The target is a Y3-like domain-containing glycan-binding protein from the fungus Exidia glandulosa HHB12029, and the sequence used here may be just one domain of it. The binder is a 121-residue nanobody.

Target: MRVLLISCVITLGLFVRGTRAGCFGGNGQVLDCSAHIDPFCTTQTTAFAAGDTLHACYGQEGHRCDLMTQNLGTANTSKFNDCVTAMNLMQIQCNGMGGTFQVGNFLYTYDPNSPTCALLD

Starting nanobody: QVQLVESGGRLVQTGGSLRLSCAASGDISSLKYVGWFRQAPGKEREFVAAIRTDIRLLYYADSVAGRFTISRDNAKNTVALQMNSLKPEDTAIYYCAANTKESIYEDWDYWGQGTQVTVSS

Structure prediction before any mutation:
Amino acid sequence: MRVLLISCVITLGLFVRGTRAGCFGGNGQVLDCSAHIDPFCTTQTTAFAAGDTLHACYGQEGHRCDLMTQNLGTANTSKFNDCVTAMNLMQIQCNGMGGTFQVGNFLYTYDPNSPTCALLD
Amino acid sequence: QVQLVESGGRLVQTGGSLRLSCAASGDISSLKYVGWFRQAPGKEREFVAAIRTDIRLLYYADSVAGRFTISRDNAKNTVALQMNSLKPEDTAIYYCAANTKESIYEDWDYWGQGTQVTVSS
């Protein structure tokens, strides 16, 4: 129950087992990407093949927000509520630095970053 | 050659929603990016959103991030722009564009004729 209690400070972890949120450390970009969580998670309505990744880059204030969902298991659909809960967990727990969090077989990434999206290629 | 035909532009009220569609035809297998630009009266054309065709990678400009969602329907060879929480500042001619180049940063190869979006106060 101790891991669940740590996760219960963050509502999602109470009922999901398997992994912890991994916050990015060091000198990452501090940026509030929370406005993009609901729009991004709405794009999860289609099935993910095994290993499939959805990546959205949101430009913000000359920087960017990278939000990702990766299926680590067999073909399945990411649930909207799991996506939103995982993203909010990382936003709150990771002090603006971002991180990763796994729910079932889906790995979610919340990553404030630089520079803006137009420069990624 | 590639042809792009936009649809869905109309007058909407502030706070409203609108969905634009772009149908692509011709040699679409060569396209690397499909996306949306807009041009308001007296302003330069600006990037809005794009999707990379070979992987699920989405790009959003700062001005629309969190409000607009780009999506692709492979069965119909269409790209849609869902516009929520519309503001008067979103008033513009919206252009569908497509690019065969690795860089999204300058001239795109193909352009539609544009569809007018007007957001009233």
């Amino acid at each position: 129950m101790r891991v669940l209690l740590i996760s219960c400070v963050i509502t999602l972890g109470l009922f999901v087992r398997g992994t912890r949120a991994g916050c990015f450390g060091g000198n990452g970009q501090v940026l509030d990407c929370s406005a993009h969580i609901d729009p991004f998670c709405t794009t999860q309505t289609t099935a993910f093949a095994a290993g499939d990744t959805l990546h959205a880059c949101y430009g913000q204030e000359g920087h960017r927000c990278d939000l990702m969902t990766q299926n680590l298991g067999t073909a399945n659909t990411s649930k909207f509520n799991d996506c939103v809960t995982a993203m909010n967990l990382m936003q709150i727990q990771c002090n603006g630095m971002g991180g990763t969090f796994q729910v079932g077989n889906f790995l979610y990434t919340y990553d404030p970053n630089s520079p803006t999206c137009a420069l990624l290629d | 050659q590639v042809q792009l035909v936009e649809s869905g532009g109309r007058l909407v009220q502030t706070g409203g929603s609108l969905r634009l569609s772009c149908a692509a035809s011709g040699d679409i297998s060569s396209l690397k990016y499909v996306g949306w630009f807009r041009q308001a009266p007296g302003k330069e054309r600006e990037f809005v959103a794009a999707i990379r065709t070979d992987i699920r990678l989405l790009y959003y400009a700062d001005s629309v991030a969190g409000r607009f969602t780009i999506s692709r329907d492979n069965a119909k060879n269409t790209v849609a722009l869902q516009m929520n929480s519309l503001k008067p500042e979103d008033t513009a001619i919206y252009y569908c564009a497509a690019n065969t180049k690795e860089s999204i940063y300058e001239d795109w190869d193909y352009w539609g004729q544009g569809t007018q979006v007007t957001v009233s106060s």

The site centres on the target's strand from D52 to Q60, its neighbouring loops and the C-terminal tail from T116 to D121. Every structure and outcome here is a computed prediction, with nothing measured in an assay. Numbering runs sequentially along each chain, not by an antibody scheme.

The starting nanobody is our initial lead. The model cannot place it confidently on the target, so we begin without trustworthy contacts.

## Design 1: Y59→W

This swap enlarges an aromatic side chain in the binder's CDR2. The variant behaves as a poorer binder than the current lead in the prediction. Its placement is still uncertain, so contacts offer no explanation.

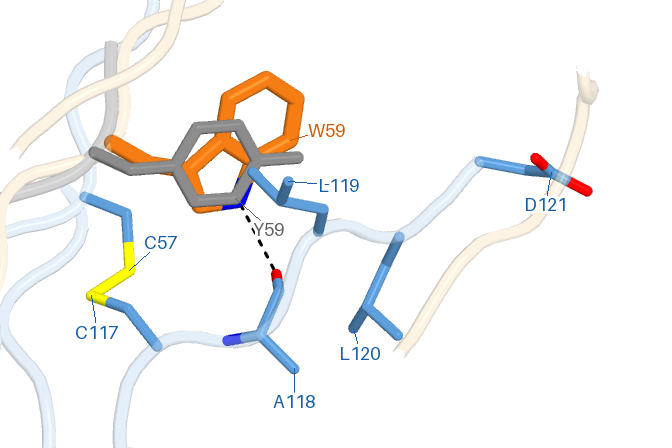
Y59→W near target C57, C117 and L120, with the old side chain gray, the new one orange and target residues blue. The close-ups each come from a single predicted structure, whose polar contacts are dashed; the discussion ignores those that don't recur across predictions.

## Design 2: L58→I and E102→Y

One swap moves a branch point in CDR2, and the other replaces a CDR3 acid with an aromatic ring. Afterwards, the binder is predicted to hold on more loosely than the current lead. No reliable pose appears, and we cannot separate the two effects.

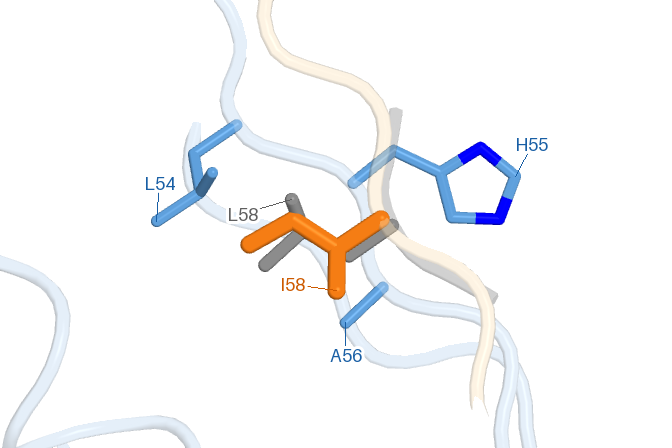
L58→I beside target L54, H55 and A56.

## Design 3: L58→N

Here the same CDR2 leucine becomes a polar amide. Predicted affinity goes down, with the binder's position still unresolved.

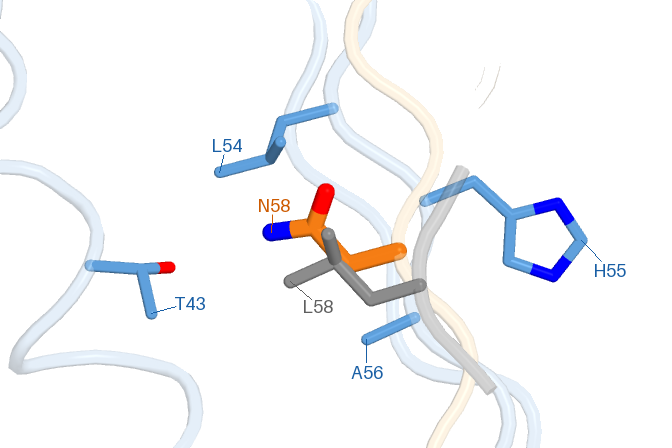
L58→N with target T43, L54, H55 and A56.

## Design 4: Y59→H

The binder's tyrosine gives way to a smaller, more polar ring. The bottom line is poorer predicted binding. Like tryptophan, histidine fails to settle the docking.

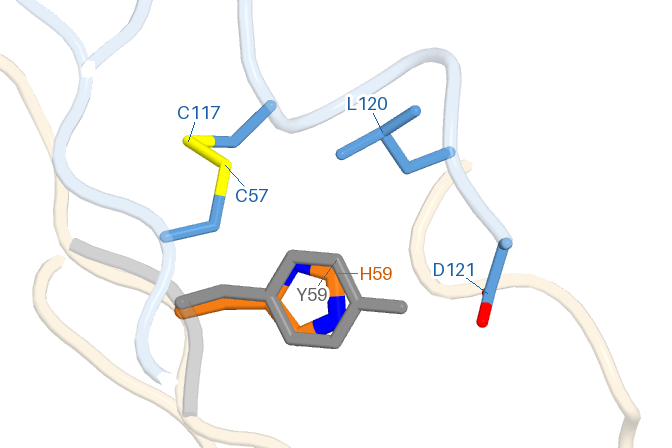
Y59→H with target C57, C117, L120 and D121.

## Design 5: R52→Y

This trades a positive charge in CDR2 for an aromatic ring. Given that swap, the model expects diminished binding, and there is no dependable interface to tell us why.

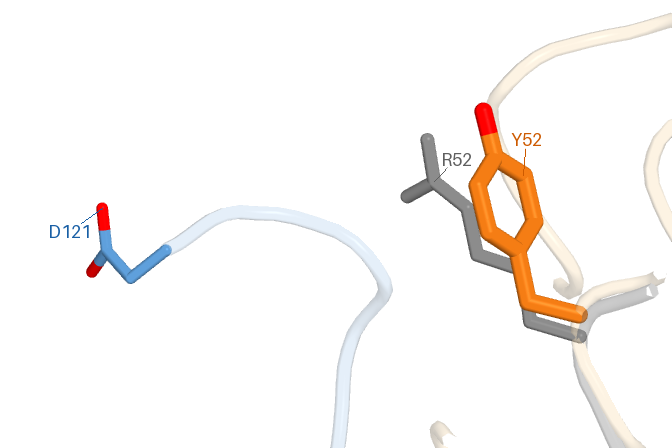
R52→Y with target D121.

## Design 6: R56→S

Another CDR2 arginine is cut back to a small hydroxyl side chain. The variant is predicted to bind less strongly than the current lead, and its orientation stays uncertain.

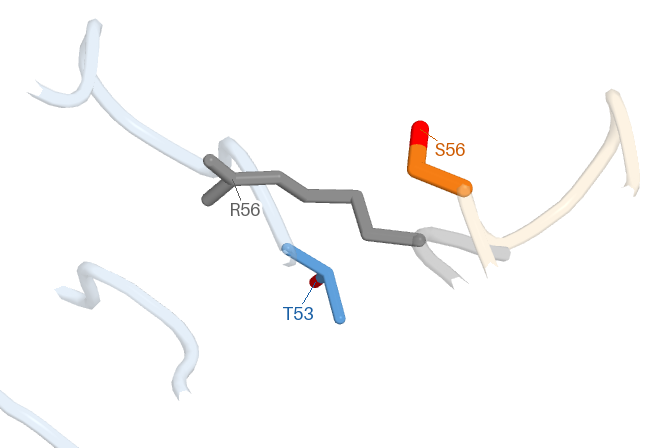
R56→S with target T53, the old binder laid onto the new pose.

## Design 7: R56→T

Threonine puts a branched, polar side chain at the same position. It behaves as a compromised binder in the model, again without a convincing pose.

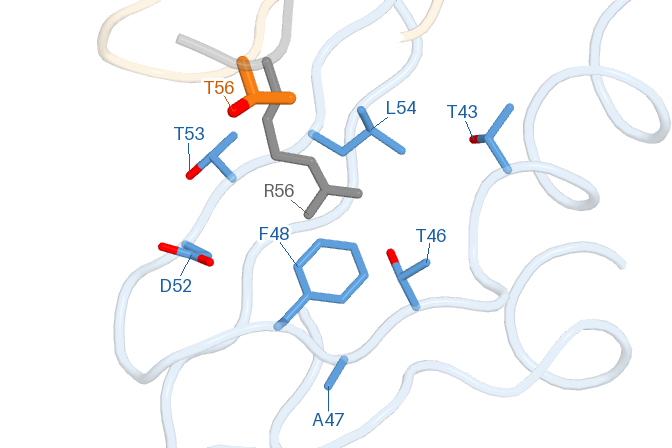
R56→T with target T46, F48 and L54.

## Design 8: R56→I and I104→L

The CDR2 arginine becomes hydrophobic, and a CDR3 isoleucine becomes its isomer. The predicted hold is looser than the current lead's, and the docking is unresolved. Every replacement of R56 so far has lost ground, though this one is not tested alone.

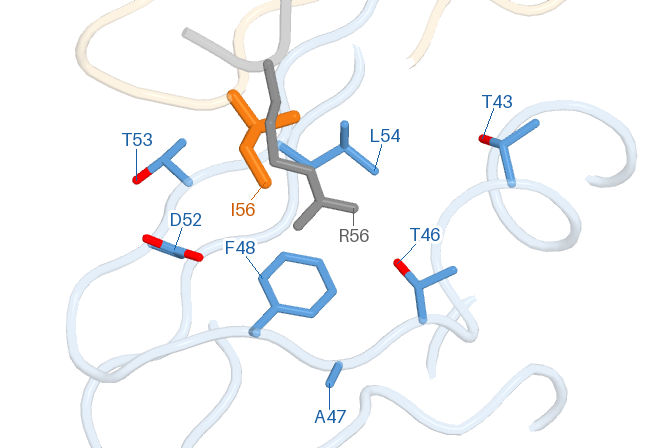
R56→I with target T46, F48 and L54.

## Design 9: L58→W and Y105→F

CDR2 gains a large double ring while a CDR3 tyrosine loses its hydroxyl. Computed affinity falls. With no credible pose, I cannot pin that on either swap.

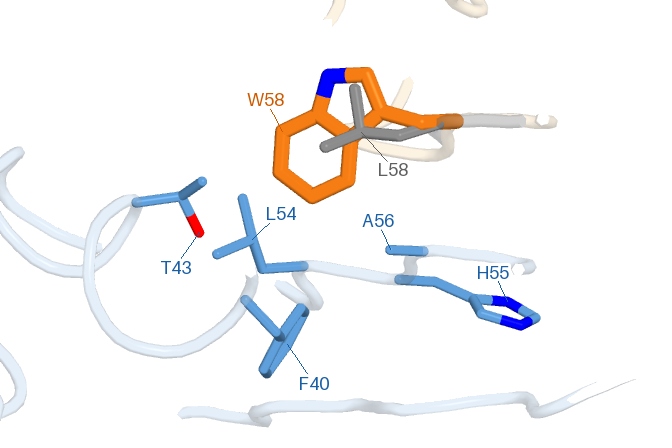
L58→W with target F40, L54, H55 and A56.

## Design 10: L58→I

Now the isoleucine from design 2 comes by itself. The result is poorer predicted binding and continued uncertainty about placement. So this swap is unfavorable even without E102→Y, and the starting sequence remains the current lead.

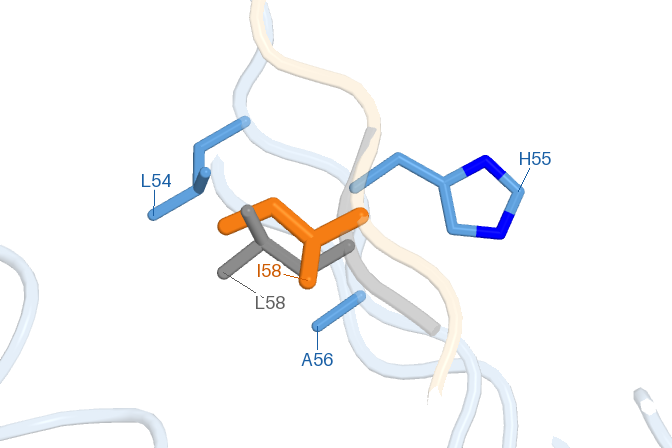
L58→I with target L54, H55 and A56.

## Design 11: L58→F and I104→L

A phenyl ring goes into CDR2, together with the CDR3 leucine from design 8. The model expects improved binding, and both swaps carry forward into the current lead.

We now have a pose to read. The binder's F58 lies against target L54 and A56, and its backbone hydrogen bonds to the backbone of target H55 and C57, much as paired β-strands do. The binder's L104 only grazes target C117. The ring plausibly covers a hydrophobic patch and steadies the pairing, but the swaps arrive together, so neither can claim the gain alone.

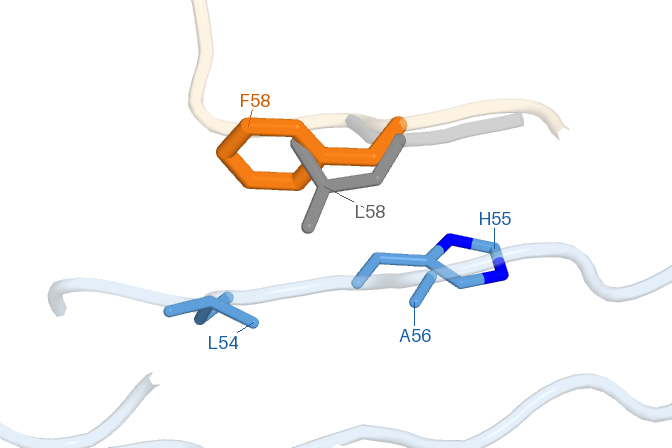
L58→F with target L54, H55 and A56.

## Design 12: R56→S and F58→Y

In the current lead, R56 hydrogen bonds to target T46, rests against F48 and L54, and pairs with the backbone of H55. The binder's F58 covers target L54 and A56. With both swapped, the variant is predicted to bind far less strongly.

The confident pose is gone. Serine lacks arginine's reach, and tyrosine may push a hydroxyl into a nonpolar patch. Either could be responsible.

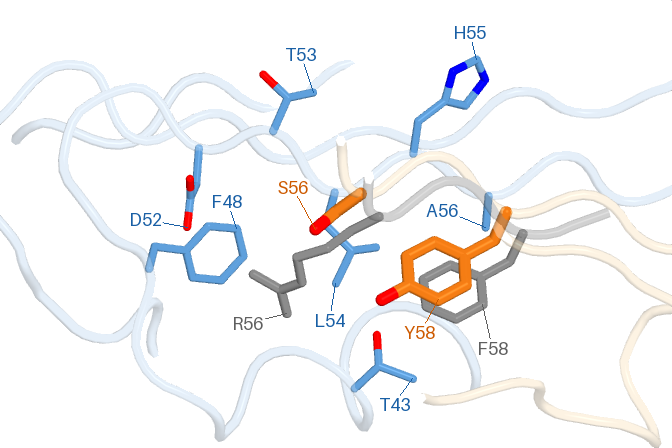
R56→S and F58→Y with target F48, L54, H55 and A56.

## Design 13: R56→F and Y59→L

The binder's R56 has the contacts just described, while its Y59 nestles against target C57, C117 and L120, linking strand and tail. The variant behaves as a much poorer binder in the prediction.

The model can no longer place it. Phenylalanine cannot make the side-chain hydrogen bond to target T46, and leucine may be too small to span strand and tail, but the pair does not tell us which matters.

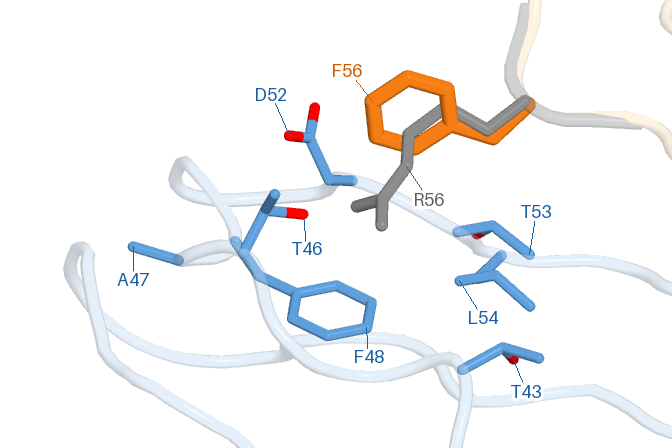
R56→F with target T46, F48 and L54.

## Design 14: F58→L and Y105→R

This restores the original leucine where F58 meets target L54 and A56. It also puts a positive charge in place of Y105, which just brushes target D121. The binder is now predicted to hold on far more loosely than the current lead.

The docking becomes unreliable again. Losing the ring is a plausible cause, though this design alone cannot clear the arginine.

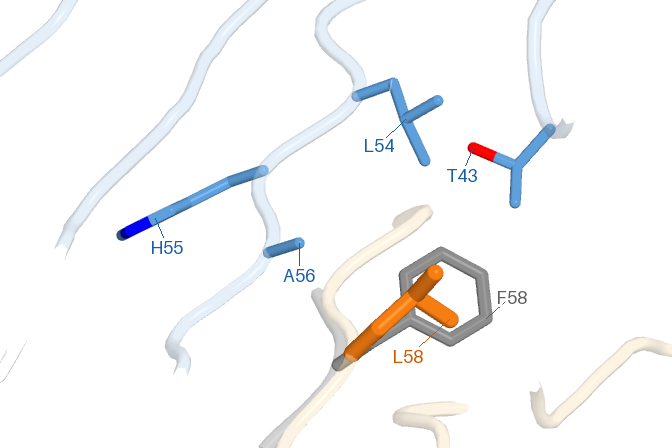
F58→L with target L54, H55 and A56.

## Design 15: L57→T

The binder's L57, in CDR2, leans on target H55, and the swap makes it smaller and polar. Predicted affinity goes up, and this becomes the current lead.

T57 touches the same histidine, so the contacts do not explain the gain. Threonine favors an extended backbone, and its hydroxyl may suit a polar neighbour better than leucine does. Over in CDR3, the binder's Y105 now sits against target L119 and L120.

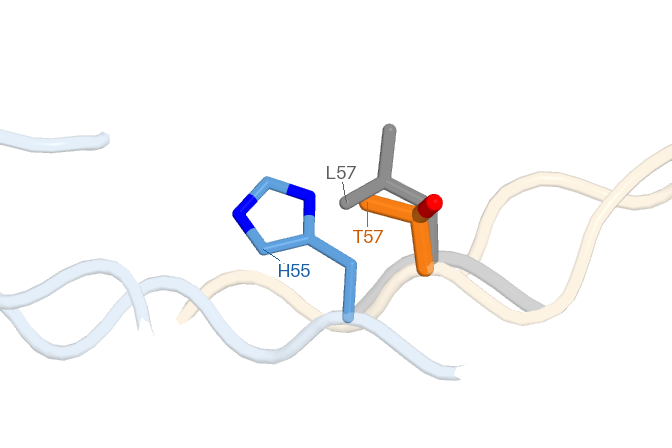
L57→T with target H55.

## Design 16: R56→L and Y105→D

Going in, R56 hydrogen bonds to target T46, touches L54 and pairs with the backbone of H55, while Y105 rests on the tail's leucines. The bottom line for these swaps is much poorer predicted binding.

No trustworthy pose survives. Leucine gives up arginine's polar tip, and aspartate brings a negative charge near the acidic target D121. Both are reasonable suspects.

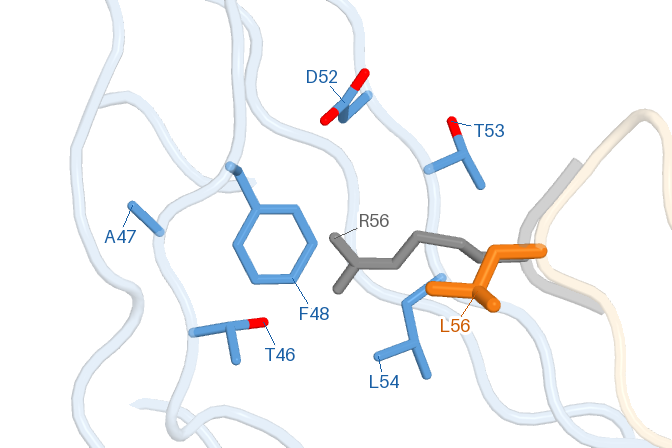
R56→L with target T46, F48 and L54.

## Design 17: Y105→R

This time only Y105 changes, where it lies against target L119 and L120. The model expects greatly improved binding, and the swap joins the current lead.

R105 keeps contact with both leucines and adds a salt bridge to target D121. Nearby, the binder's S103 gains a hydrogen bond to D121, and its L104 pairs backbone to backbone with target L120, although F58 loses touch with target A56. Arginine probably suits this spot because its aliphatic stem can lie along the leucines while its charged tip meets the acid.

The same swap was part of design 14, which points to F58→L as the likely trouble there, though that design also lacked T57.

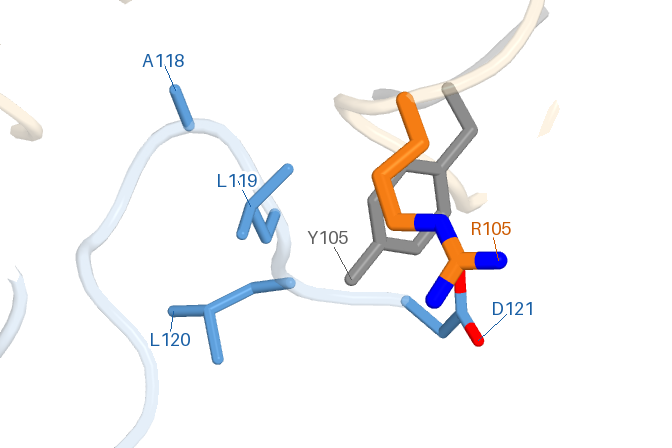
Y105→R with target A118, L119, L120 and D121.

## Design 18: T57→I

The binder's T57 rests against target H55, and isoleucine keeps its β-branch while replacing the hydroxyl with hydrocarbon. The variant is predicted to bind far less strongly, so the current lead stands.

I57 still touches that histidine, and the contacts again leave the result unexplained. Since threonine beats both leucine and isoleucine, I would infer that small size or polarity matters more than branching alone.

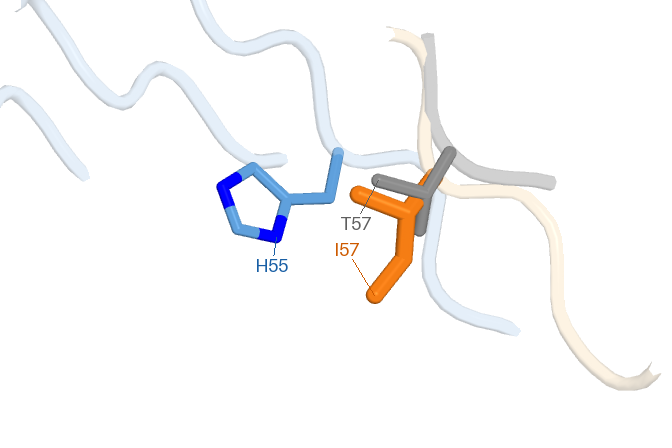
T57→I with target H55.

## What the target wants

The best design overall is design 17, carrying L57→T, L58→F, I104→L and Y105→R. It has a confident modelled interface and far better predicted binding than the start.

Final nanobody: QVQLVESGGRLVQTGGSLRLSCAASGDISSLKYVGWFRQAPGKEREFVAAIRTDIRTFYYADSVAGRFTISRDNAKNTVALQMNSLKPEDTAIYYCAANTKESLREDWDYWGQGTQVTVSS

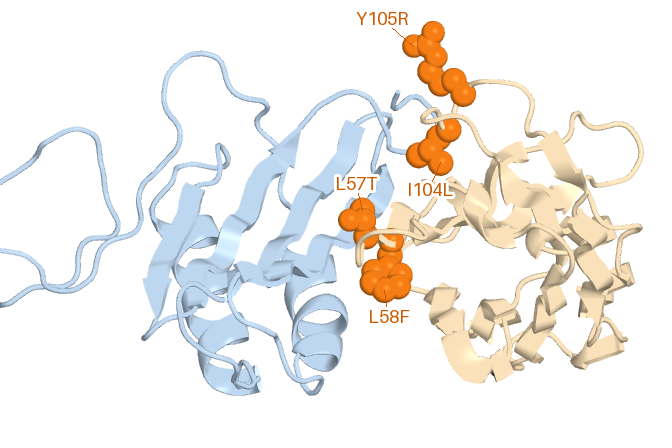
The whole final complex, with the target pale blue, the binder pale orange and the side chains that differ from the start as orange spheres.

The predictions favor a binder that pairs with the target's strand while gripping its tail. The binder's R56, F58 and Y60 make backbone hydrogen bonds along target H55, C57 and G59. Framework residues extend the interface, though none is varied here: Y60 and A65 meet target Y58, F47 meets A118, and D62 hydrogen bonds to T116 and the backbone of E61 and G62.

In CDR2, the model favors a long arginine at 56 and a phenyl ring at 58, both against target L54, with a small, polar threonine at 57 beside target H55. Tyrosine at 59 bridges strand and tail. In CDR3, it favors arginine at 105 to engage target L119, L120 and D121, supported by the S103 hydroxyl and the L104 backbone.

The predictions argue against larger aliphatic side chains at 57, against leucine, isoleucine or asparagine at 58, and against the replacements tried for R52, R56 and Y59. They also caution against tyrosine or tryptophan at 58 and an acid at 105. Much of that evidence comes from paired swaps or uncertain poses, so the firmest predicted preferences are threonine at 57 and arginine at 105.